Designing a three-helix minibinder for a YqcC-like protein: a walk through the interface

Our target is a YqcC-like domain-containing protein from unclassified Alteromonas, and the site poses a mixed chemical problem. Greasy and aromatic side chains sit beside asparagines, a glutamine and several charged residues. A binder must bury nonpolar surface while still giving the polar groups suitable partners. Every structure and every change in binding described here comes from computation, not from an experiment, so whether any of these designs really binds is unknown.

The target sequence is: MEQQYSAIKKALNTLEEAMRHFSLWPASRPSSSAMQSTLPFAVDTMSFECWLAYIFIPKMRAVINAGQPIPNMQIAPAAEVYLTVSSDEIISLLRDIDNIVNAPTKASYIGPRY
The starting binder, 74 residues long, is: MSEEEAKFEIVLLKIAKRLIERLGESDPDDEEEILDALEKEFREMLFFFGLPDPEERKKYMEKFRELARELLEQ

On the target, Trp51, Phe56, Met60, Val63 and Ile75 offer nonpolar surface, and Pro40 and Phe41 add more from a loop. Asn72, Gln74, Asn99 and Asn102 are polar, Glu80 is negative, and Lys59 and Arg95 are positive. The binder brings helix 1, with Val11, Lys14 and Ile15 facing target residues Pro77 to Tyr82, and helix 2, with Phe48 and Phe49 in the greasy region. From here on, "the parent" means the best design so far, and each mutant is compared with it.

The first mutant carries one substitution, M45S, in binder helix 2. In the parent, Met45 lies against target Met73 and Gln74. The change is predicted to be tolerated, with the score about level, and the parent stays as it was. Ser45 makes only slight contact with target Asn72, Met73 and Gln74. Elsewhere, binder Arg22 gains a hydrogen bond to the backbone of target Asn102, while binder Arg18 leaves Gln74. Perhaps a small polar side chain is acceptable here because its surroundings are partly polar.

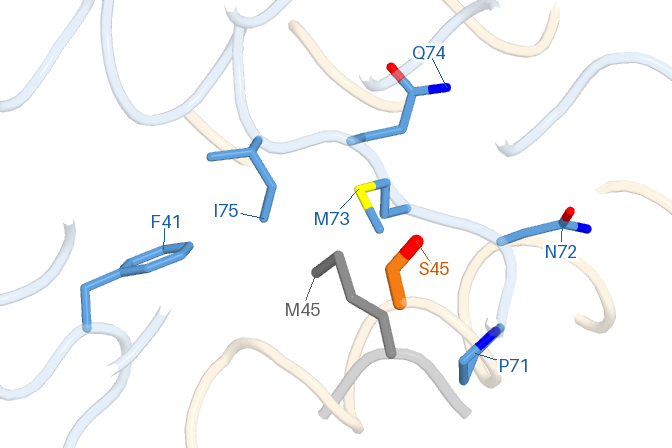
Close-up of M45S, with the old side chain in gray, the new one in orange and target residues Phe41, Pro71, Asn72, Met73, Gln74 and Ile75 in blue. Only one of the repeated predictions is pictured each time, with dashes for its possible hydrogen bonds; the text follows the consensus of the predictions, so the two can differ.

Next comes a mutant with four substitutions: A6K, E9R, E44K and M45A. Binder Ala6 and Glu9 have no steady target contact, Glu44 lightly meets target Pro71, and Met45 again covers Met73 and Gln74. The set is inferior by the score, so the parent is kept. Lys44 now rests on target Asn72, and Ala45 keeps Met73 but loses Gln74. Binder Arg18 and Arg22 even gain hydrogen bonds, to Asn99 and to the backbone of Asn102. The contacts do not explain the loss, and no single substitution can be blamed.

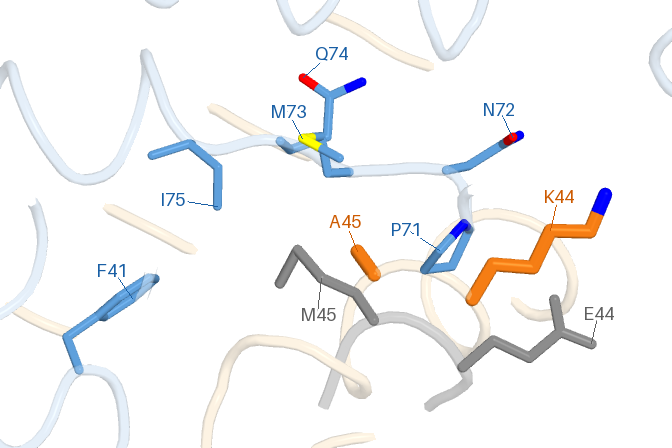
Close-up of M45A and E44K, with target residues Phe41, Pro71, Asn72, Met73, Gln74 and Ile75 drawn.

Now P28L, E41M and F49M together. Binder Pro28 is a loop residue away from the target. Glu41 hydrogen-bonds to target Asn72, and Phe49 nestles among Trp51, Phe56, Lys59, Met73 and Ile75. This mutant is strongly disfavored by the calculation, and the parent stands. Leu28 still touches nothing, Met41 has no steady contact, and Met49 reaches only target Phe41. Losing the broad aromatic contact of Phe49 probably contributes, though the three changes are not separated.

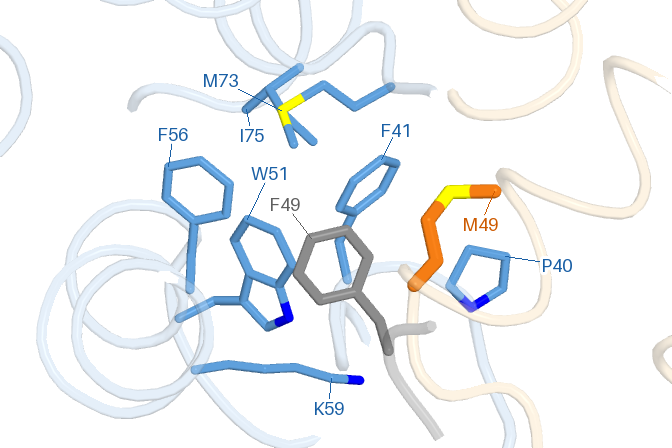
Close-up of F49M, with target residues Pro40, Phe41, Trp51, Phe56, Lys59, Met73 and Ile75 drawn.

The next mutant combines R22Q, E41M and M45S. In the parent, binder Arg22 lies along target Asn102, Glu41 bonds to Asn72, and Met45 covers Met73 and Gln74. The calculation shows a predicted gain, and all three substitutions pass into the new parent. Gln22 keeps Asn102 and adds a hydrogen bond to target Asn72. Met41 moves onto Tyr109, and the backbone of Ser45 pairs with that of Asn72. Binder Glu44 also gains a hydrogen bond to Tyr109, and Leu23 meets Ile110. One likely contribution is that glutamine's neutral amide suits the target's asparagines, but the gain belongs to the set.

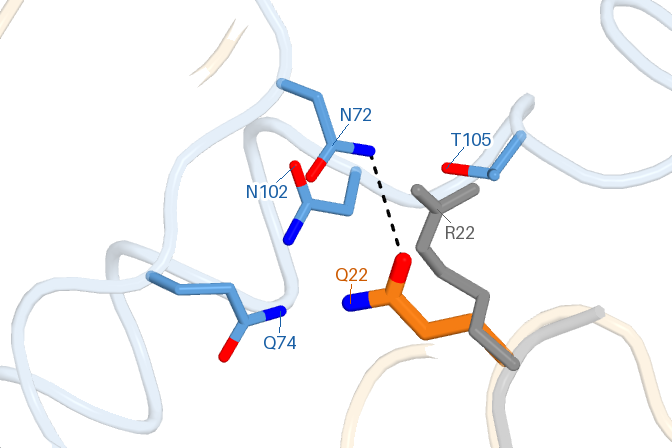
Close-up of R22Q, with target residues Asn72, Gln74, Asn102 and Thr105 drawn.

On this new parent we try V11E, L23Q and K40Q. Binder Val11 sits against target Ala78, Val81 and Tyr82, Leu23 touches Ile110, and Lys40 touches Tyr109. Predicted affinity decreases by a large margin, and the parent is unchanged. The modelled binder settles in a different pose. Glu11 has only faint contact with Val43, Val81 and Tyr82, Gln23 has none that is steady, and Gln40 lightly meets Met73 and Gln74. A negative charge in place of valine on this largely nonpolar patch is a plausible part of the problem.

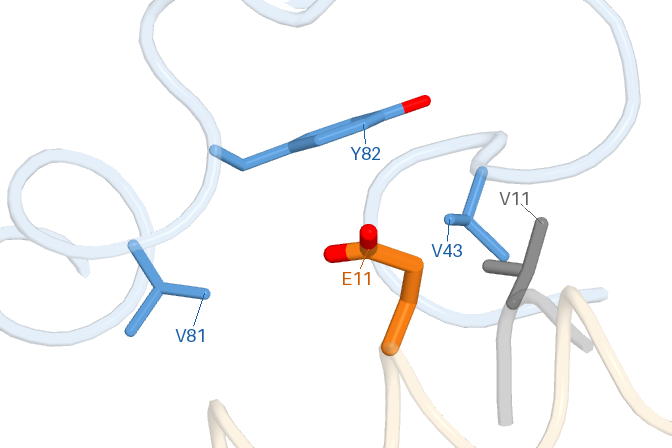
Close-up of V11E, with the old binder laid onto the new pose and target residues Val43, Val81 and Tyr82 drawn.

Consider K7Y, M41Q and L51D. Binder Lys7 lies over target Val81 and Tyr82, Met41 over Tyr109, and Leu51, in a loop, over Pro40. The combination is predicted to be damaging, so it is not carried forward. Tyr7 keeps both of its neighbors, but Gln41 only grazes Asn72 and Asp51 only grazes Thr38. Binder Gln22 also loses its contacts with Asn72 and Asn102. The charge of Asp51 probably fits poorly where leucine met a proline, though its share of the loss is unknown.

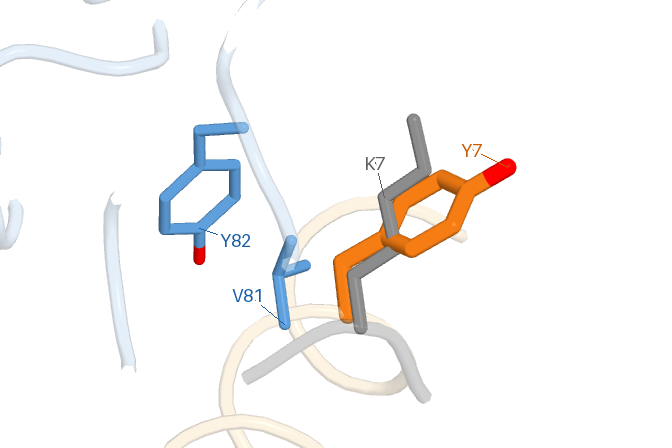
Close-up of K7Y, with target residues Val81 and Tyr82 drawn.

The following mutant has K14Y, S45Q and G50L. Binder Lys14 rests on target Pro77, Glu80 and Val81 and forms a salt bridge with Glu80. Ser45 pairs through its backbone with Asn72, and Gly50 lightly meets Thr38, Leu39 and Pro40. The result is far inferior by the score, and the parent remains. Tyr14 touches the same three residues, while Gln45 reaches Met73 and Gln74 and hydrogen-bonds to the backbone of Gln74. Leu50 has slight contact with Thr38 alone. Tyrosine cannot replace lysine's positive charge opposite Glu80, which may be one cause among several.

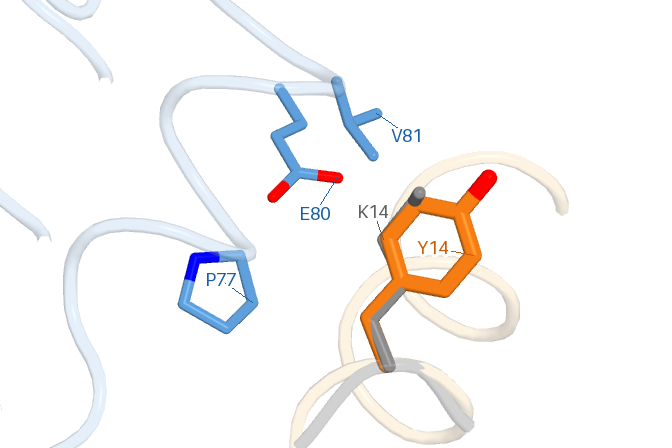
Close-up of K14Y, with target residues Pro77, Glu80 and Val81 drawn.

Four substitutions come next: K7T, R18M, E44S and L51M. Binder Lys7 covers target Val81 and Tyr82. Arg18 hydrogen-bonds to Asn99 and lies near the like-charged Arg95. Glu44 hydrogen-bonds to Tyr109 and to the backbone of Asn72, and Leu51 meets Pro40. The calculation disfavors this mutant heavily, and the parent is retained. The pose shifts. Thr7 keeps only Tyr82, Met18 moves to Gln74, Ser44 has weak contact with Pro71 and Asn72, and Met51 stays on Pro40. The lost polar contacts of Arg18 and Glu44 may matter, but they cannot be weighed separately.

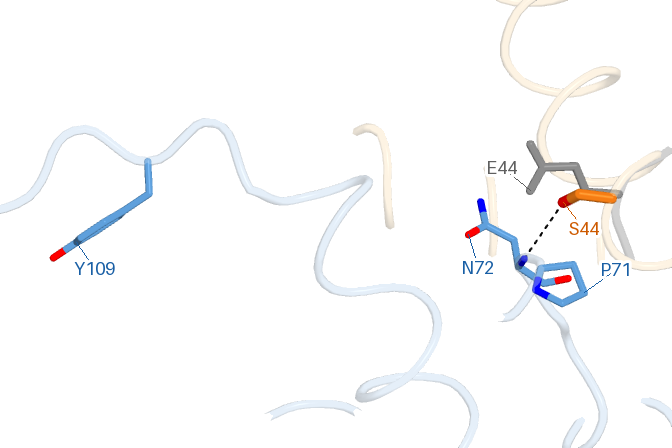
Close-up of E44S, with target residues Pro71, Asn72 and Tyr109 drawn.

In the mutant with K14I, Q22R, E44Q and F48Y, the starting contacts are extensive. Binder Lys14 has its salt bridge to target Glu80, Gln22 bonds to Asn72, and Glu44 bonds to Tyr109 and the backbone of Asn72. Phe48 is surrounded by Phe56, Met60, Ile70, Pro71, Met73 and Ile75. A large predicted loss follows, and none of the four is kept. Ile14 retains only Pro77, Arg22 has no steady contact, Gln44 touches Asn72 without the earlier bonds, and Tyr48 is left with Pro71. Tyrosine's added hydroxyl is probably unwelcome in that greasy pocket, though it is only one of four changes.

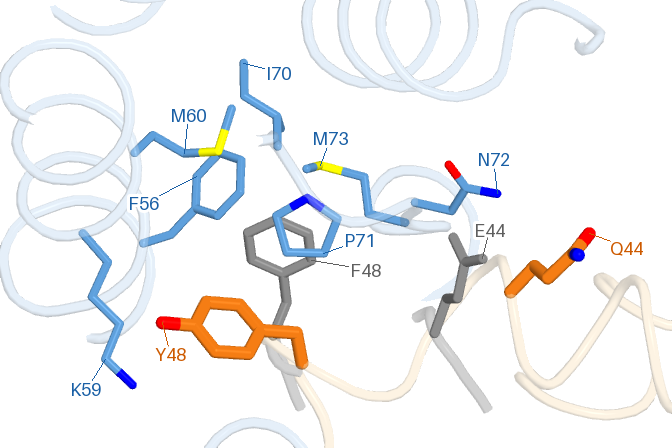
Close-up of F48Y and E44Q, with target residues Phe56, Lys59, Met60, Ile70, Pro71, Asn72 and Met73 drawn.

A single substitution now, L19N, in binder helix 1. Leu19 leans on target Gln74. Predicted affinity increases, and L19N joins the parent. Asn19 itself makes only light contact with Asn72 and Gln74, but binder Arg18 regains Gln74 and Gln22 gains a hydrogen bond to Asn102. Because this change stands alone, the gain is its own. A polar side chain likely suits these polar neighbors better than leucine does.

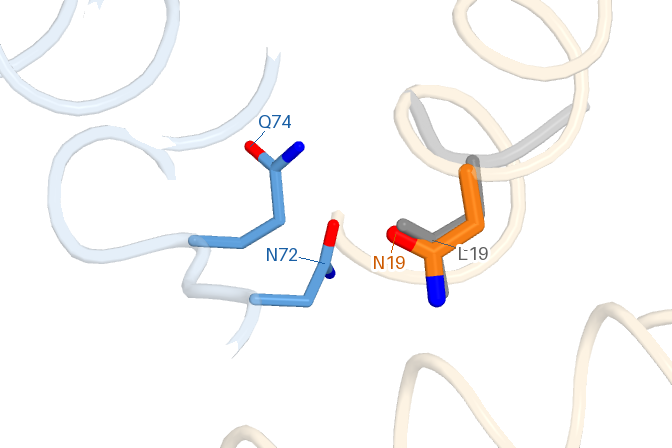
Close-up of L19N, with target residues Asn72 and Gln74 drawn.

Another single substitution is E44P. Binder Glu44 holds hydrogen bonds to target Tyr109 and to the backbone of Asn72. The mutant is inferior by the score, and the parent keeps its glutamate. Pro44 rests on Pro71 instead, the backbone pairing between binder Ser45 and target Asn72 disappears, and binder Phe47 loses Val63 and Pro71. Proline's nonpolar side chain cannot replace the glutamate's hydrogen bonds, which probably explains part of the loss.

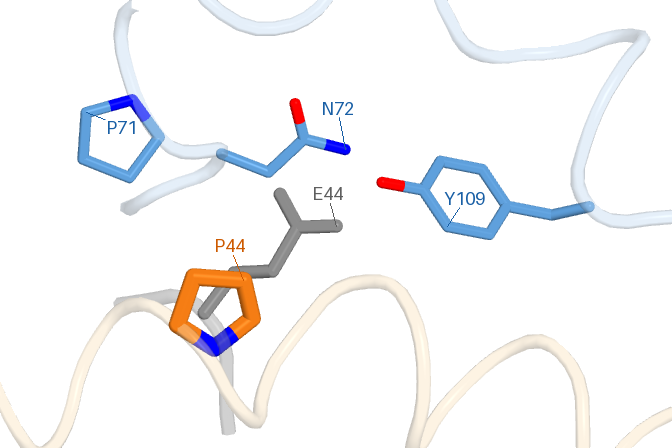
Close-up of E44P, with target residues Pro71, Asn72 and Tyr109 drawn.

Here is a larger set: F8I, K14F, L23E and G50M. Binder Phe8 covers target Pro40, Lys14 pairs with Glu80, Leu23 touches Ile110, and Gly50 brushes Pro40. The set is predicted to be severely damaging, and the parent is unchanged. The computed placement of this mutant is too uncertain for its new contacts to be read. Phenylalanine does remove the positive charge facing Glu80, but the contacts cannot tell us which substitution does the harm.

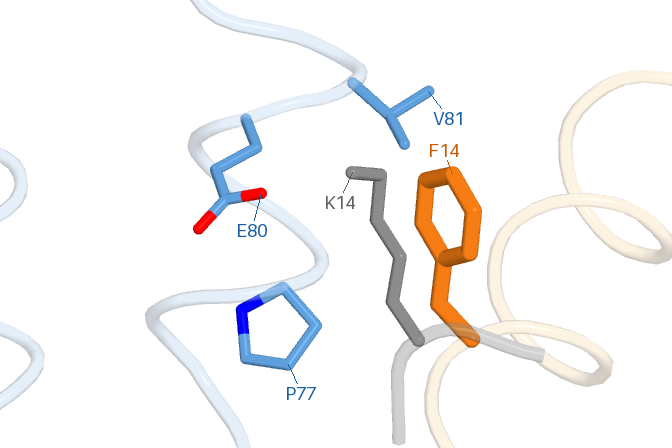
Close-up of K14F, with target residues Pro77, Glu80 and Val81 drawn.

Then E62A, in binder helix 3, where Glu62 has no steady target contact. The calculation finds it neutral, and the parent still carries Glu62. Ala62 has no steady contact either, so a level score is what one would expect of a position away from the interface.

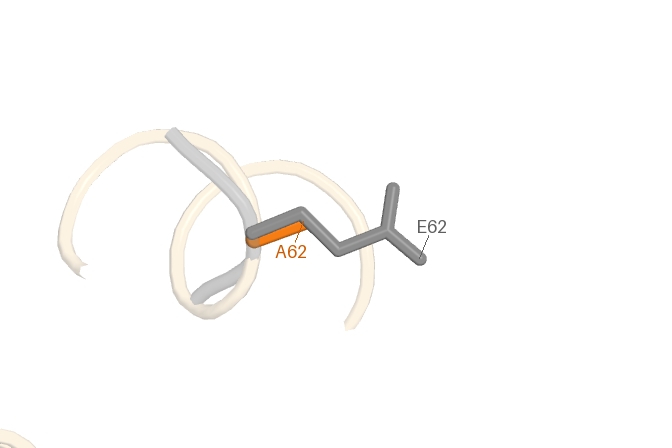
Close-up of E62A, where no target residue is close enough to be drawn.

The next mutant joins K14Y, D30M and F47D. Binder Lys14 has its salt bridge to target Glu80, and Asp30 touches nothing steadily. Phe47 lies against Lys59, Val63 and Pro71, with its backbone hydrogen-bonded to Lys59. This combination is disfavored by the calculation, and the parent holds. Tyr14 again keeps Pro77, Glu80 and Val81 without the salt bridge, and Met30 lightly meets Ile110. Asp47 keeps the backbone bond but loses the side-chain contacts. Aspartate is small and charged, so it likely serves poorly where phenylalanine covered nonpolar surface.

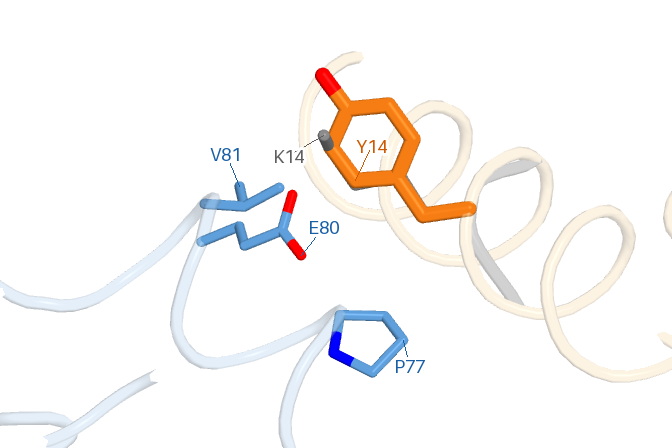
Close-up of K14Y, with target residues Pro77, Glu80 and Val81 drawn.

Four substitutions again: I10R, F49M, L51V and E56H. Binder Ile10 only skims target Val81. Phe49 now sits on Phe41 rather than in its original broad pocket, and its backbone pairs with that of Phe41. Leu51 meets Pro40, and Glu56 is free of the target. The mutant is superior by the score, and all four enter the new parent. Arg10 makes firmer contact with Val81, Met49 keeps both interactions with Phe41, Val51 keeps Pro40, and His56 lightly touches Thr38 and Leu39. Binder Tyr60 also gains Pro40. These are modest differences that do not show which substitution brings the gain.

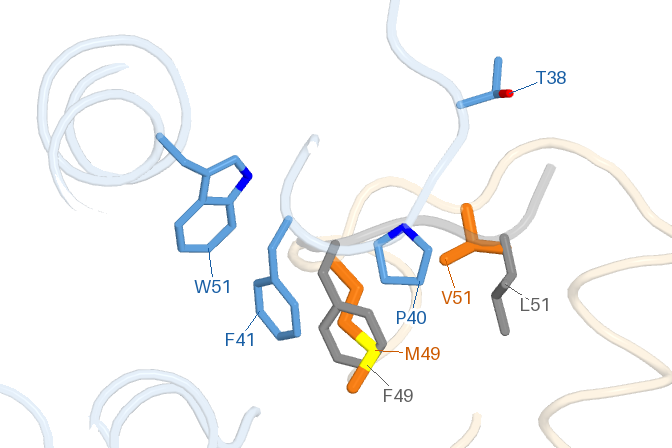
Close-up of F49M and L51V, with target residues Thr38, Pro40, Phe41 and Trp51 drawn.

With Q22W we test size at one position. Binder Gln22 hydrogen-bonds to target Gln74 and Asn102. The substitution is predicted to be damaging, and Gln22 stays in the parent. Trp22 touches more of the target, namely Asn102, Ala103, Lys106 and Tyr109, and its backbone bonds to Lys106. The glutamine's two hydrogen bonds are gone, however, and the extra aromatic surface apparently does not repay them.

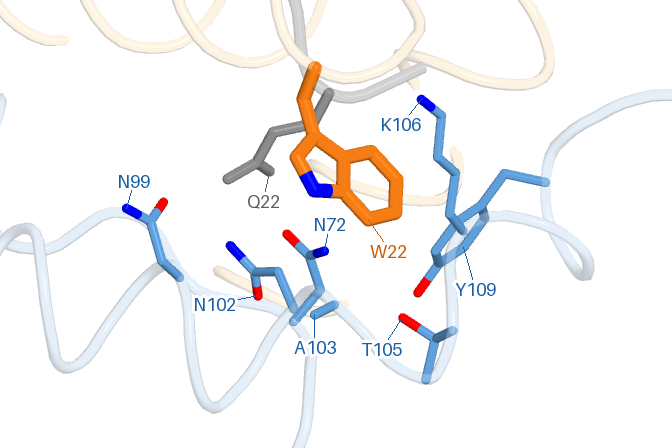
Close-up of Q22W, with target residues Asn72, Asn99, Asn102, Ala103, Thr105, Lys106 and Tyr109 drawn.

N19S revisits a position we have already changed. Binder Asn19 has light contact with target Asn72 and Gln74. The score barely moves, so the substitution is tolerated and the parent keeps Asn19. Ser19 lightly touches Gln74 alone. Both side chains are small and polar, which probably explains why they rank alike.

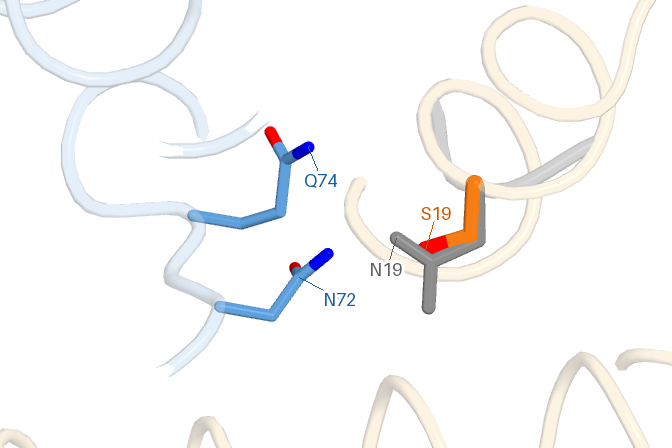
Close-up of N19S, with target residues Asn72 and Gln74 drawn.

Finally, K7P, I15F, S45T and P52F. Binder Lys7 covers target Val81 and Tyr82, Ile15 covers Gln74 and Pro77, Ser45 pairs through its backbone with Asn72, and Pro52 sits on Thr38. Predicted affinity decreases greatly, and the parent is kept. Pro7 retains only Tyr82, Phe15 keeps both neighbors, Thr45 bonds to the backbone of Gln74 instead of pairing with Asn72, and Phe52 has no steady contact. Binder Arg18 gains a salt bridge with Asp98, but Gln22 loses both hydrogen bonds. The contacts do not single out a culprit.

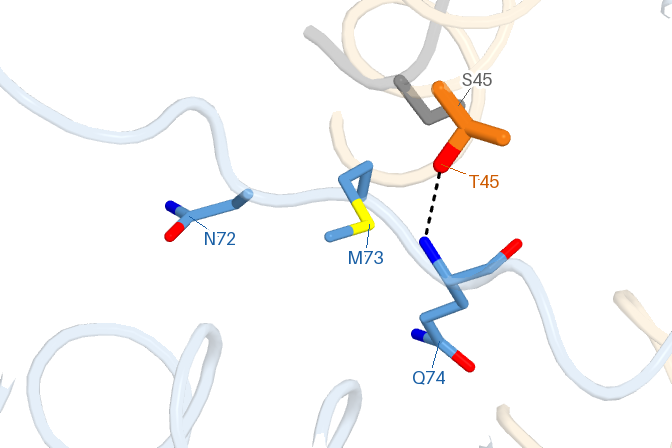
Close-up of S45T, with target residues Asn72, Met73 and Gln74 drawn.

The best design overall is therefore the parent that already carries R22Q, E41M, M45S, L19N, I10R, F49M, L51V and E56H. It is predicted to be far superior to the starting binder, with a confidently modelled interface.
Its sequence is: MSEEEAKFERVLLKIAKRNIEQLGESDPDDEEEILDALEKMFRESLFFMGVPDPEHRKKYMEKFRELARELLEQ

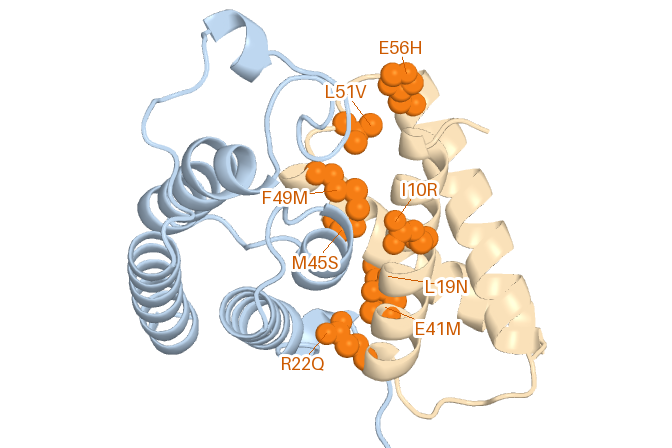
The whole final complex, with the target in pale blue, the binder in pale orange and the side chains that differ from the start as orange spheres.

So what does this target want from a binder? The predictions favor a nonpolar face on helix 2: Phe48 among target Phe56, Met60, Ile70, Pro71 and Met73, and Phe47 beside Val63 and Pro71. Polar or charged replacements at these two positions appear only in losing sets. On helix 1, Val11 suits the patch of Ala78, Val81 and Tyr82, and the one set placing a charge there fares far worse. Lys14 faces Glu80, and every set that replaces it with a neutral side chain loses, though never in isolation.

Along the polar strip the evidence is firmer. At position 19, asparagine beats leucine on its own, and serine matches it. At position 22, glutamine beats tryptophan on its own, so hydrogen bonds to Gln74 and Asn102 seem worth more than added bulk. Glu44 is better kept than changed to proline, and the sets with lysine, serine or glutamine there also lose. Position 45 accepts serine in place of methionine, while sets with alanine, glutamine or threonine do worse.

Near Pro40, a nonpolar side chain at position 51 looks sensible: valine appears in a winning set and aspartate in a losing one, though methionine also sits in a losing set. Positions 41 and 49 remain open, since E41M and F49M each appear in both a losing and a winning combination. The predictions advise against charge on the greasy patches, against giving up the polar contacts to Asn72, Gln74 and Asn102, and against assuming that a larger side chain with more contacts must bind better.